# Designing a nanobody against a DUF3597 protein

The target is a DUF3597 domain-containing protein from Pseudomonadota, and its sequence here may represent a single domain. The binding site spans several helices and a loop, with a patch of leucines beside a group of acidic residues.

Target sequence: MDVVGKLEDLAARHPEKLNWKTSIVDLLKLLDLDSSPQARKELAGELGCPPEKMGDSAQMNTWLHKAVLQKLAENGGNVPPELLH

Starting nanobody (VHH): EVQLLESGGGLVQPGGSLRLSCAASGFFFHLHYMSWVRQAPGKGPEWVSGISRYGRRTYYADSVKGRFTISRDNSKNTLYLQMNSLRAEDTAVYYCARSSSSSGGREIDYRGQGTLVTVSS

This is the structural model for those sequences.
């Protein structure tokens, strides 16, 4: 199944309009995951975020957005390269 | 839609063992902390155990530590609870539960229908 197709289906059913393609907070909300600053830090650590990025929330969030999309693809999905920087 | 289907409950003697399974579908299983919650007759729900997304961290209520083991297989979207050295006070309906947070799996947003475990002579 196409990961983008699944996420667009979830977004269409979500009561809020979520900018999941560009916002890690919105992506996590779409996935029913805690999107608070502490939850994002814990998830980044679990996914292997380099320590030098953990101290800067902007760098961590950019890395995390890509990492979550990559994890979604590992279960047989495709993610367009333009979403993975 | 989120679906959690428990199995493996039954009648067992004190000191016995059971293994519970939970088949998950309708969400990205590997991104959620998962938990087991139980509810004894006439009592409120009790959190039993939780497990992190990749199984590297496990969490247990004091009442079950050393006797129960939580595990998961993300390739099969399945959560497990191995229950050893069962006691009468473990009698309850056991629910598979999904967590929205990483707080040891304690914040539950979905649970299944449950499977009954009865520990009796």
């Amino acid at each position: 199944m196409d990961v983008v197709g699944k996420l667009e289906d979830l977004a269409a059913r979500h009561p809020e309009k979520l900018n999941w393609k560009t916002s890690i907070v919105d992506l996590l909300k779409l996935l029913d995951l805690d999107s608070s600053p502490q939850a994002r830090k814990e998830l980044a650590g679990e996914l292997g975020c380099p320590p030098e990025k953990m101290g800067d929330s902007a760098q961590m969030n950019t890395w995390l957005h890509k990492a979550v999309l990559q994890k979604l693809a590992e279960n047989g999905g495709n993610v367009p390269p333009e979403l993975l920087h | 839609e989120v679906q959690l289907l428990e199995s493996g409950g039954g009648l067992v003697q004190p000191g016995g063992s059971l293994r519970l399974s939970c088949a998950a579908s309708g969400f990205f299983f590997h991104l959620h902390y998962m938990s087991w919650v139980r509810q004894a007759p006439g009592k409120g729900p009790e959190w039993v155990s939780g497990i992190s997304r990749y199984g590297r961290r496990t969490y247990y209520a004091d009442s079950v530590k050393g006797r129960f083991t939580i595990s998961r297989d993300n390739s099969k979207n399945t959560l497990y609870l191995q229950m050893n050295s069962l006691r009468a006070e473990d009698t309850a309906v056991y629910y598979c539960a999904r967590s929205s947070s990483s707080s040891g799996g304690r914040e539950i947003d979905y649970r299944g229908q449950g499977t009954l475990v009865t520990v009796s002579s």

All structures and mutational effects described here come from computation, and none from experiment. Residues are numbered sequentially along each chain, without an antibody numbering scheme. Mutations are always in the binder, in its binding loops CDR1, CDR2 and CDR3. Each mutant is made from, and compared with, the parent sequence, meaning the best design so far.

## Mutant 1

Q: What do Leu31Pro in CDR1 and Arg56Tyr in CDR2 do?

A: They are predicted to impair binding and are dropped. In the parent sequence, binder Leu31 rests against target Leu72, and Arg56 hydrogen-bonds to the backbone of target Glu46. The mutant cannot be placed reliably, so the fate of these contacts is unknown.

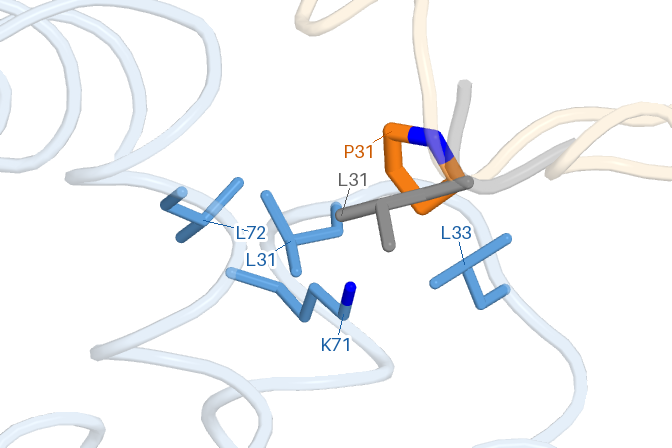
Leu31Pro, with the old side chain in gray, the new one in orange, and target Leu31, Leu33, Lys71 and Leu72 in blue. Dashes in these pictures mark polar contacts in a single prediction; the discussion ignores those that don't recur across predictions.

## Mutant 2

Q: How does CDR3 respond to Ser101Arg and Ser102Gly?

A: Predicted binding is improved, and this mutant becomes the parent sequence. Ser101 only grazes target Asp34, whereas Arg101 lies against it and forms salt bridges with target Asp34 and Glu42. A long, positive side chain suits this acidic pair. That probably outweighs losing the hydrogen bond from Ser102 to target Glu42 and the salt bridge from binder Arg57 to target Glu46, though glycine's flexibility may also contribute.

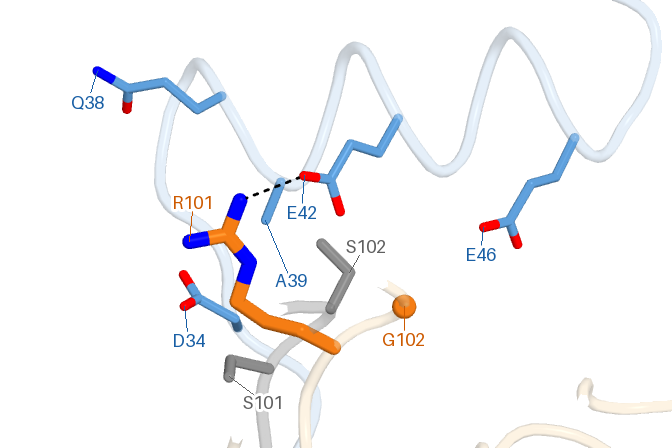
Ser101Arg and Ser102Gly with target Asp34, Glu42 and Glu46.

## Mutant 3

Q: What follows from His32Leu in CDR1 and Ser103Tyr in CDR3?

A: A large predicted loss follows, and neither is kept. His32 hydrogen-bonds to the backbone of target Leu31 and Asp32 and leans on target Leu33, while Ser103 hydrogen-bonds to target Glu42. A leucine side chain cannot form hydrogen bonds, which may matter, but the mutant's position on the target is uncertain.

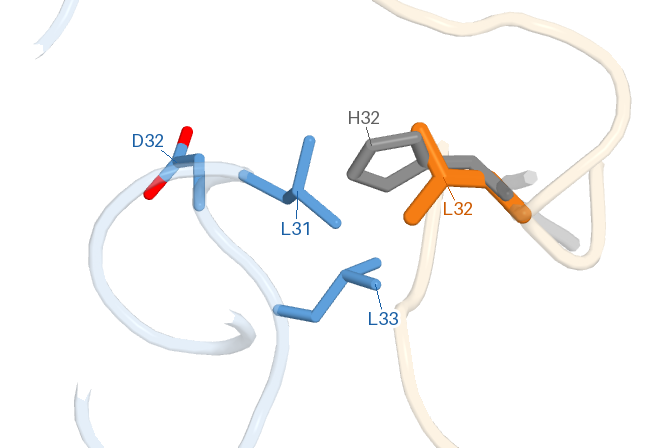
His32Leu beside target Leu31, Asp32 and Leu33.

## Mutant 4

Q: What happens with two serines, Leu31Ser and Arg101Ser?

A: They are expected to reduce affinity sharply, so the parent sequence stands. No dependable complex emerges, but small, polar serine is a poor substitute both for leucine against target Leu72 and for arginine between target Asp34 and Glu42. The pair probably weakens the hydrophobic and charged regions at once.

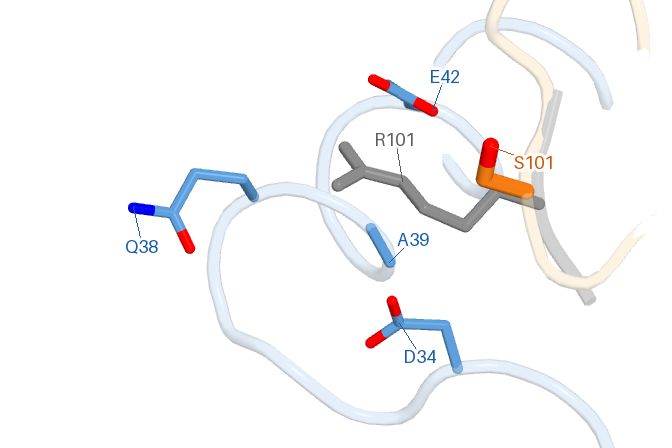
Arg101Ser, overlaid on the parent's pose, with target Asp34, Gln38, Ala39 and Glu42.

## Mutant 5

Q: How do Leu31Val and, in CDR2, Tyr54Trp fare?

A: They are predicted to be neutral and are not carried forward. Val31 retains the contact with target Leu72 and adds target Leu33. Trp54 lies against target Leu47 and Lys71, where tyrosine only brushes the lysine. Binder Glu107 also comes near target Asp34, and their like charges may offset the extra packing.

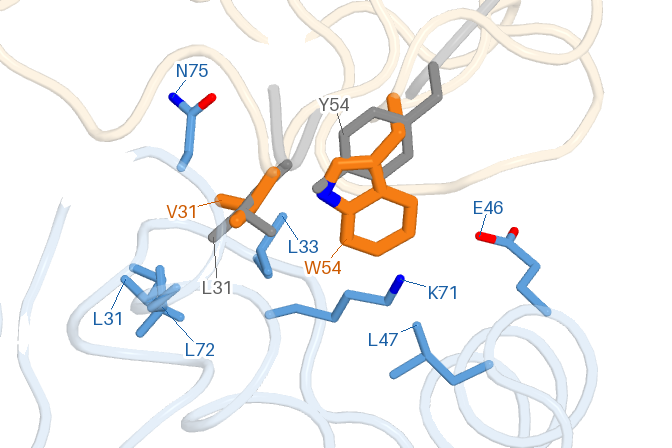
Tyr54Trp and Leu31Val with target Leu33, Leu47, Lys71 and Leu72.

## Mutant 6

Q: What is the effect of His30Tyr and Tyr33Asn in CDR1?

A: Predicted binding is greatly reduced, and both are discarded. His30 touches and hydrogen-bonds to target Asn75, and Tyr33 does the same with target Glu46. Changing the reach of both side chains could break these bonds, though the modelled complex is too uncertain to tell.

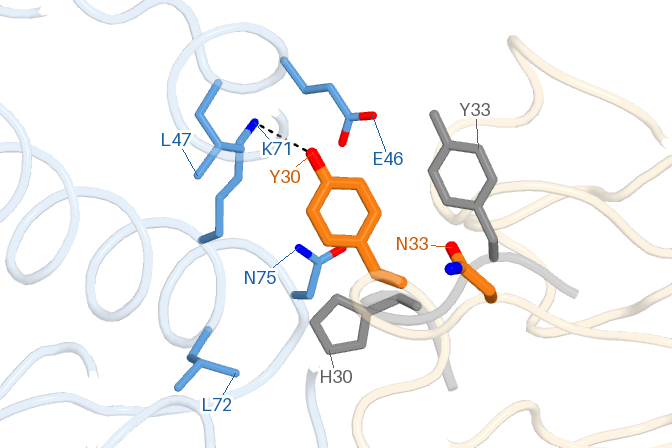
His30Tyr and Tyr33Asn near target Glu46, Leu72 and Asn75.

## Mutant 7

Q: What about Phe28Leu in CDR1 with Tyr54Lys?

A: This pair is predicted to be strongly deleterious and is rejected. Phe28 nestles among target Lys6, Leu7, Leu31 and Leu72, a patch that leucine may fill less well. Lys54 could also be repelled by target Lys71, which Tyr54 skims. Without a reliable structure, both explanations are tentative.

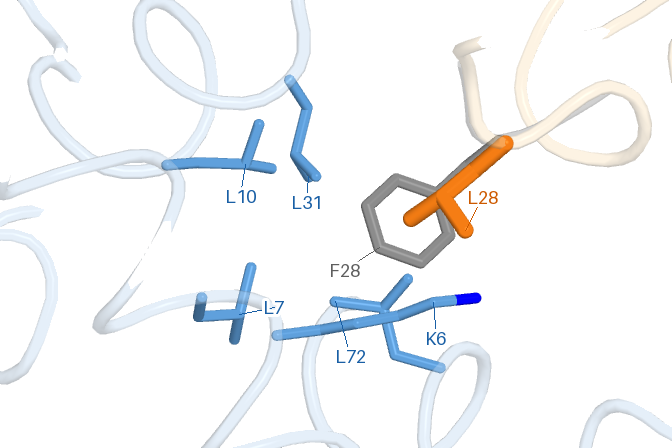
Phe28Leu, overlaid on the parent's pose, with target Lys6, Leu7, Leu10, Leu31 and Leu72.

## Mutant 8

Q: What do Tyr54Trp and Arg57His do together in CDR2?

A: Predicted binding is essentially unchanged, and the parent sequence is retained. Trp54 again settles against target Leu47 and Lys71, while His57 gives up the arginine's marginal contact with target Glu46. Covering more surface from position 54 seems to bring little benefit.

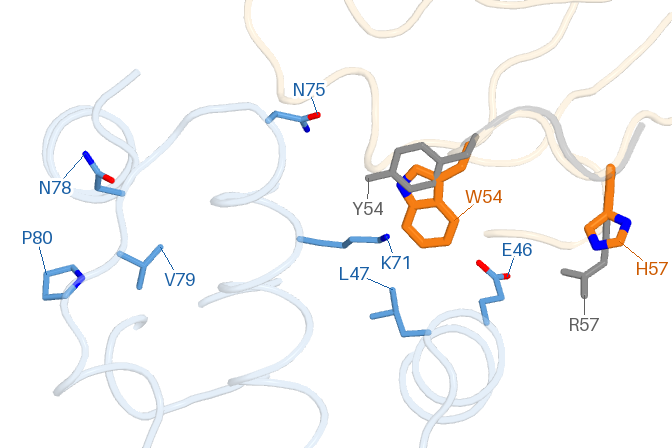
Tyr54Trp and Arg57His with target Glu46, Leu47 and Lys71.

## Mutant 9

Q: How do Tyr33Val and Arg56Phe affect the design?

A: They give a predicted loss and are set aside. Val33 loses the tyrosine's packing and hydrogen bond with target Glu46, and new contacts from binder His30, Arg53 and Ser100 apparently do not compensate. Position 56 has no lasting contact before or after, so the contacts point to position 33 without proving it responsible.

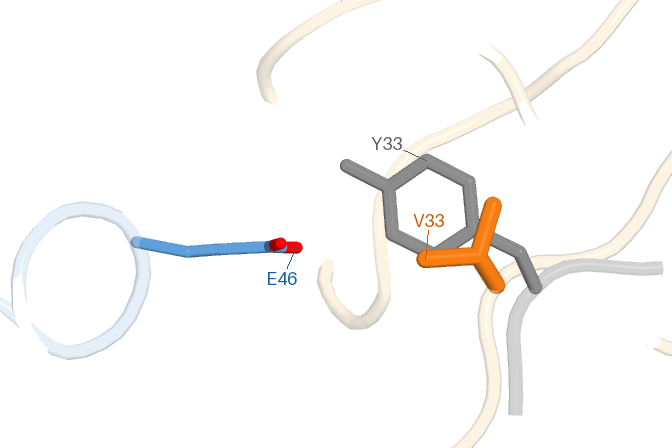
Tyr33Val beside target Glu46.

## Mutant 10

Q: What comes of His32Pro with Ser103Met?

A: The combination is expected to reduce affinity and is not adopted. Pro32 loses both hydrogen bonds to the target backbone and hardly reaches target Leu33. Met103 loses the serine's hydrogen bond to target Glu42. Neither new side chain can donate a hydrogen bond, so either could contribute.

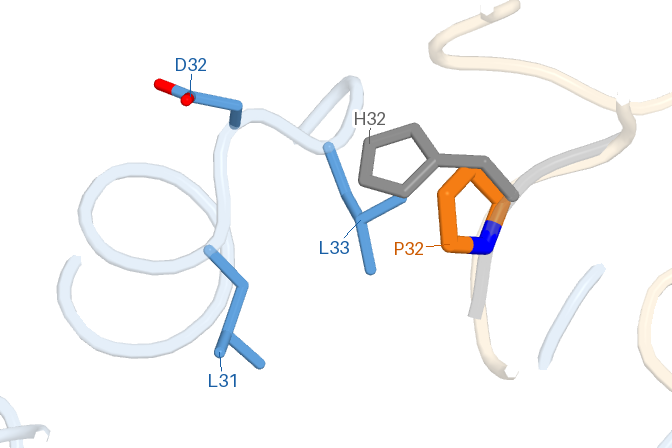
His32Pro with target Leu31, Asp32 and Leu33.

## Mutant 11

Q: What if Tyr54Leu is paired with Asp109Gln in CDR3?

A: Predicted binding is reduced, leaving the parent sequence in place. Tyr54 and Asp109 make only glancing contact with target Lys71 and Asp32, respectively, and the mutant has no trustworthy placement. The contacts do not explain this result.

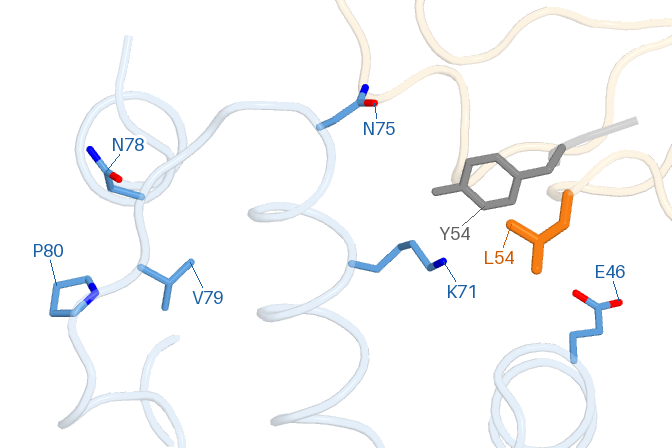
Tyr54Leu near target Glu46, Lys71 and Asn75.

## Mutant 12

Q: How does Tyr54Trp behave alongside Ser103Tyr?

A: The pair is predicted to be neutral and is not kept. Trp54 meets target Leu47 and Lys71, Tyr103 loses the hydrogen bond to target Glu42, and binder Glu107 approaches the like-charged target Asp34. Because Ser103Tyr is tolerated here, His32Leu looks the likelier cause of the large predicted loss in mutant 3.

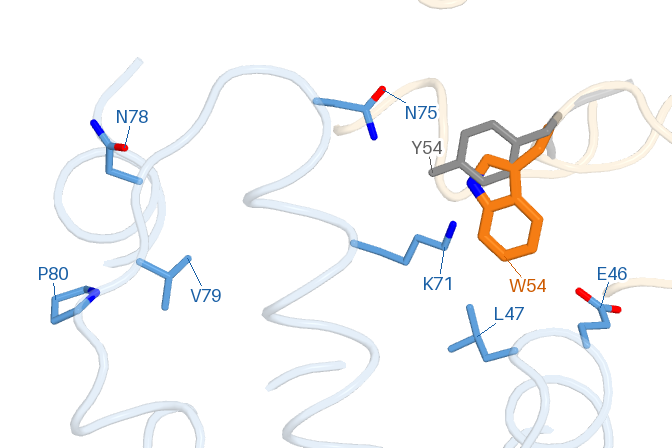
Tyr54Trp with target Glu46, Leu47 and Lys71.

## Mutant 13

Q: What do His30Phe and Leu31Met do in CDR1?

A: They are expected to enhance affinity, and both enter the parent sequence. Phe30 gives up the histidine's hydrogen bond to target Asn75 but stays against that residue and also reaches target Leu72. Met31 contacts target Leu33 in place of Leu72, and binder His32 gains packing against target Asp32. An aromatic ring and a flexible nonpolar chain plausibly fit this leucine-rich surface better, though their separate shares are unknown.

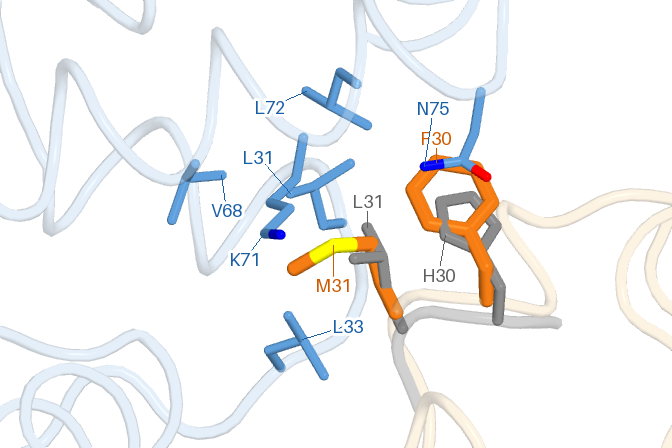
His30Phe and Leu31Met with target Leu33, Leu72 and Asn75.

## Mutant 14

Q: What results from Met31Trp and, in CDR2, Arg53Val?

A: They are predicted to impair binding severely and are dropped. Arg53 lies along target Leu43 and forms a salt bridge with target Glu46, which valine cannot do. Tryptophan may also be too bulky for methionine's place beside target Leu33. The mutant's binding mode is too uncertain to separate these possibilities.

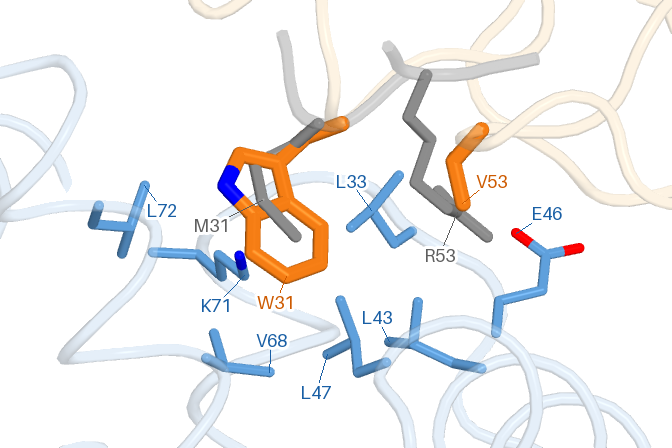
Met31Trp and Arg53Val with target Leu33, Leu43, Glu46 and Leu72.

## Mutant 15

Q: How do Phe30Trp and Ser103Thr compare with the parent sequence?

A: They are predicted to be deleterious, so neither is retained. Trp30 keeps the contacts with target Leu72 and Asn75 and adds target Lys71, while serine and threonine alike only skim target Glu42. Nothing in these contacts clearly accounts for the outcome.

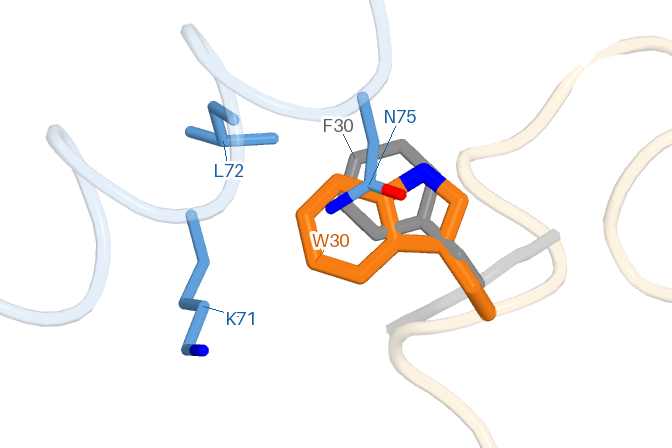
Phe30Trp beside target Lys71, Leu72 and Asn75.

## Mutant 16

Q: What happens with Arg98Pro and Asp109Arg, at the two ends of CDR3?

A: The result is a large predicted loss, and the mutant is discarded. Pro98 loses the arginine's packing and salt bridge with target Asp32, and Arg109 finds no stable partner on the target. The nanobody shifts: its Met31 gains contacts with target Leu43 and Val68, but its Ser100 loses a backbone hydrogen bond to target Asp34, and its Tyr33 no longer rests on target Glu46. One or both original residues may hold CDR3 in register with the target loop.

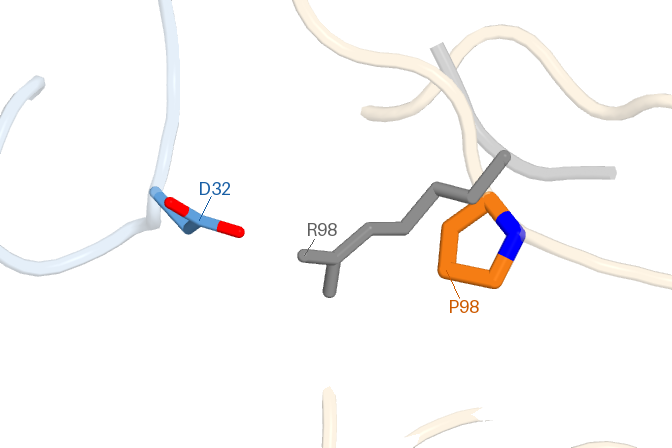
Arg98Pro beside target Asp32.

## Mutant 17

Q: How does CDR2 respond to Tyr54Val and Arg56Asp?

A: They give a predicted gain and join the parent sequence. Neither old residue has a persistent target contact at this stage, Val54 only brushes target Lys71, and Asp56 has no steady partner. Elsewhere, binder Phe28 reaches target Leu10, binder Met31 reaches target Leu72, and binder Ser103 regains its hydrogen bond to target Glu42, while binder Tyr33 loses its bond to target Glu46. The benefit may therefore be indirect, with the other loops seating more closely.

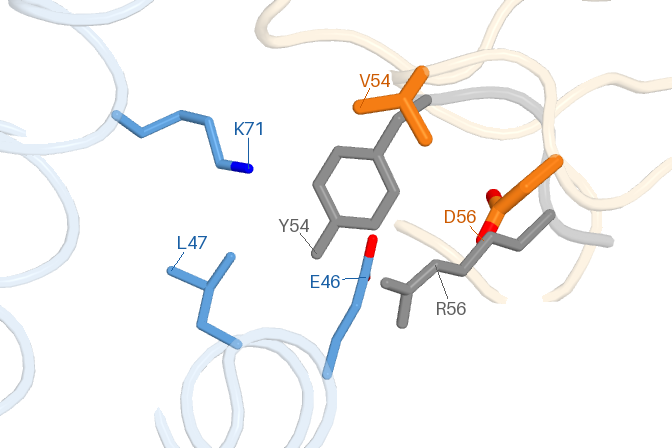
Tyr54Val and Arg56Asp with target Glu46, Leu47 and Lys71.

## Mutant 18

Q: What is the effect of two tyrosines, Phe30Tyr and Arg101Tyr?

A: Predicted binding is reduced, and the parent sequence stands. Tyr30 contacts target Leu72 and Asn75 as phenylalanine does. Tyr101 spreads over target Asp34, Gln38, Ala39 and Glu42 and hydrogen-bonds to the glutamine, but both salt bridges disappear, as does the bond from binder Ser103 to target Glu42. Charge probably matters more than coverage here, although the new hydroxyl at position 30 could also carry a cost.

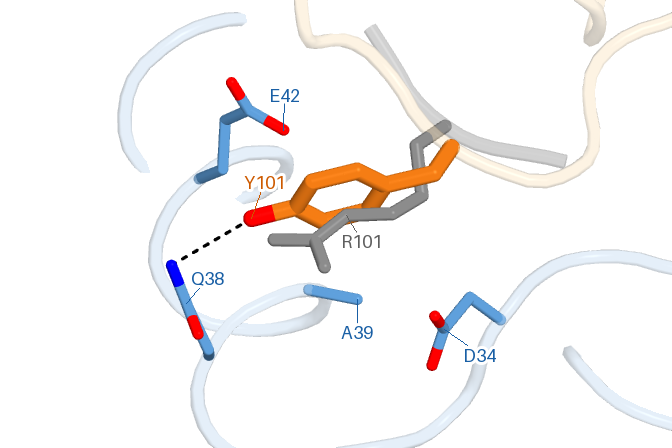
Arg101Tyr with target Asp34, Gln38, Ala39 and Glu42.

## The final design

The best design overall is mutant 17, which carries His30Phe, Leu31Met, Tyr54Val, Arg56Asp, Ser101Arg and Ser102Gly. Its predicted binding is greatly improved over the starting nanobody, and its interface is modelled with moderate confidence.

Final sequence: EVQLLESGGGLVQPGGSLRLSCAASGFFFFMHYMSWVRQAPGKGPEWVSGISRVGDRTYYADSVKGRFTISRDNSKNTLYLQMNSLRAEDTAVYYCARSSRGSGGREIDYRGQGTLVTVSS

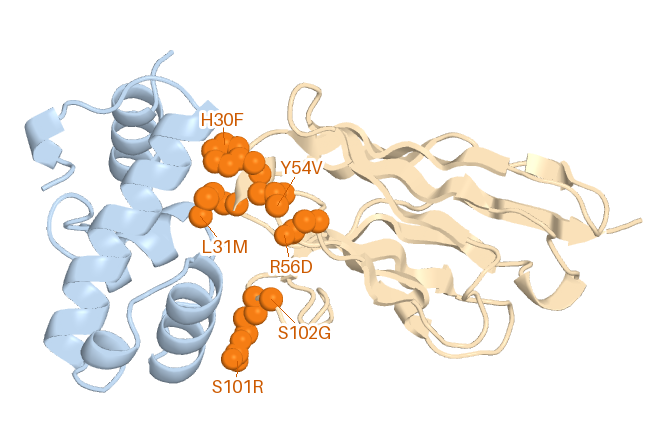
The whole final complex, with the target in pale blue, the binder in pale orange and the side chains that differ from the start as orange spheres.

## What this target wants from a binder

Because the mutations come in pairs, preferences at single positions are inferences. On the target's leucine patch, the predictions favor nonpolar CDR1 side chains: phenylalanine at 28 and 30, and a medium-sized residue such as methionine at 31. Beside them they favor binder His32, which both packs against the target loop and hydrogen-bonds to its backbone.

On the acidic surface, they favor arginines: binder Arg53 for target Glu46, Arg98 for target Asp32, and Arg101 for target Asp34 and Glu42. Binder Ser100 adds a backbone hydrogen bond to target Asp34, while Gly102 and the more replaceable Ser103 bond to target Glu42. At the edge of the interface, binder Val54 and Asp56 are favored together, whereas tryptophan at 54 adds contact without a predicted gain.

The predictions argue against removing those three arginines, replacing His32 with a nonpolar residue, or shrinking Phe28. Mutants with proline at 31, 32 or 98, serine or tryptophan at 31, tyrosine or tryptophan at 30, or a smaller residue at 33 also show predicted losses. Overall, they favor matching the chemistry of each target patch over simply touching more of it.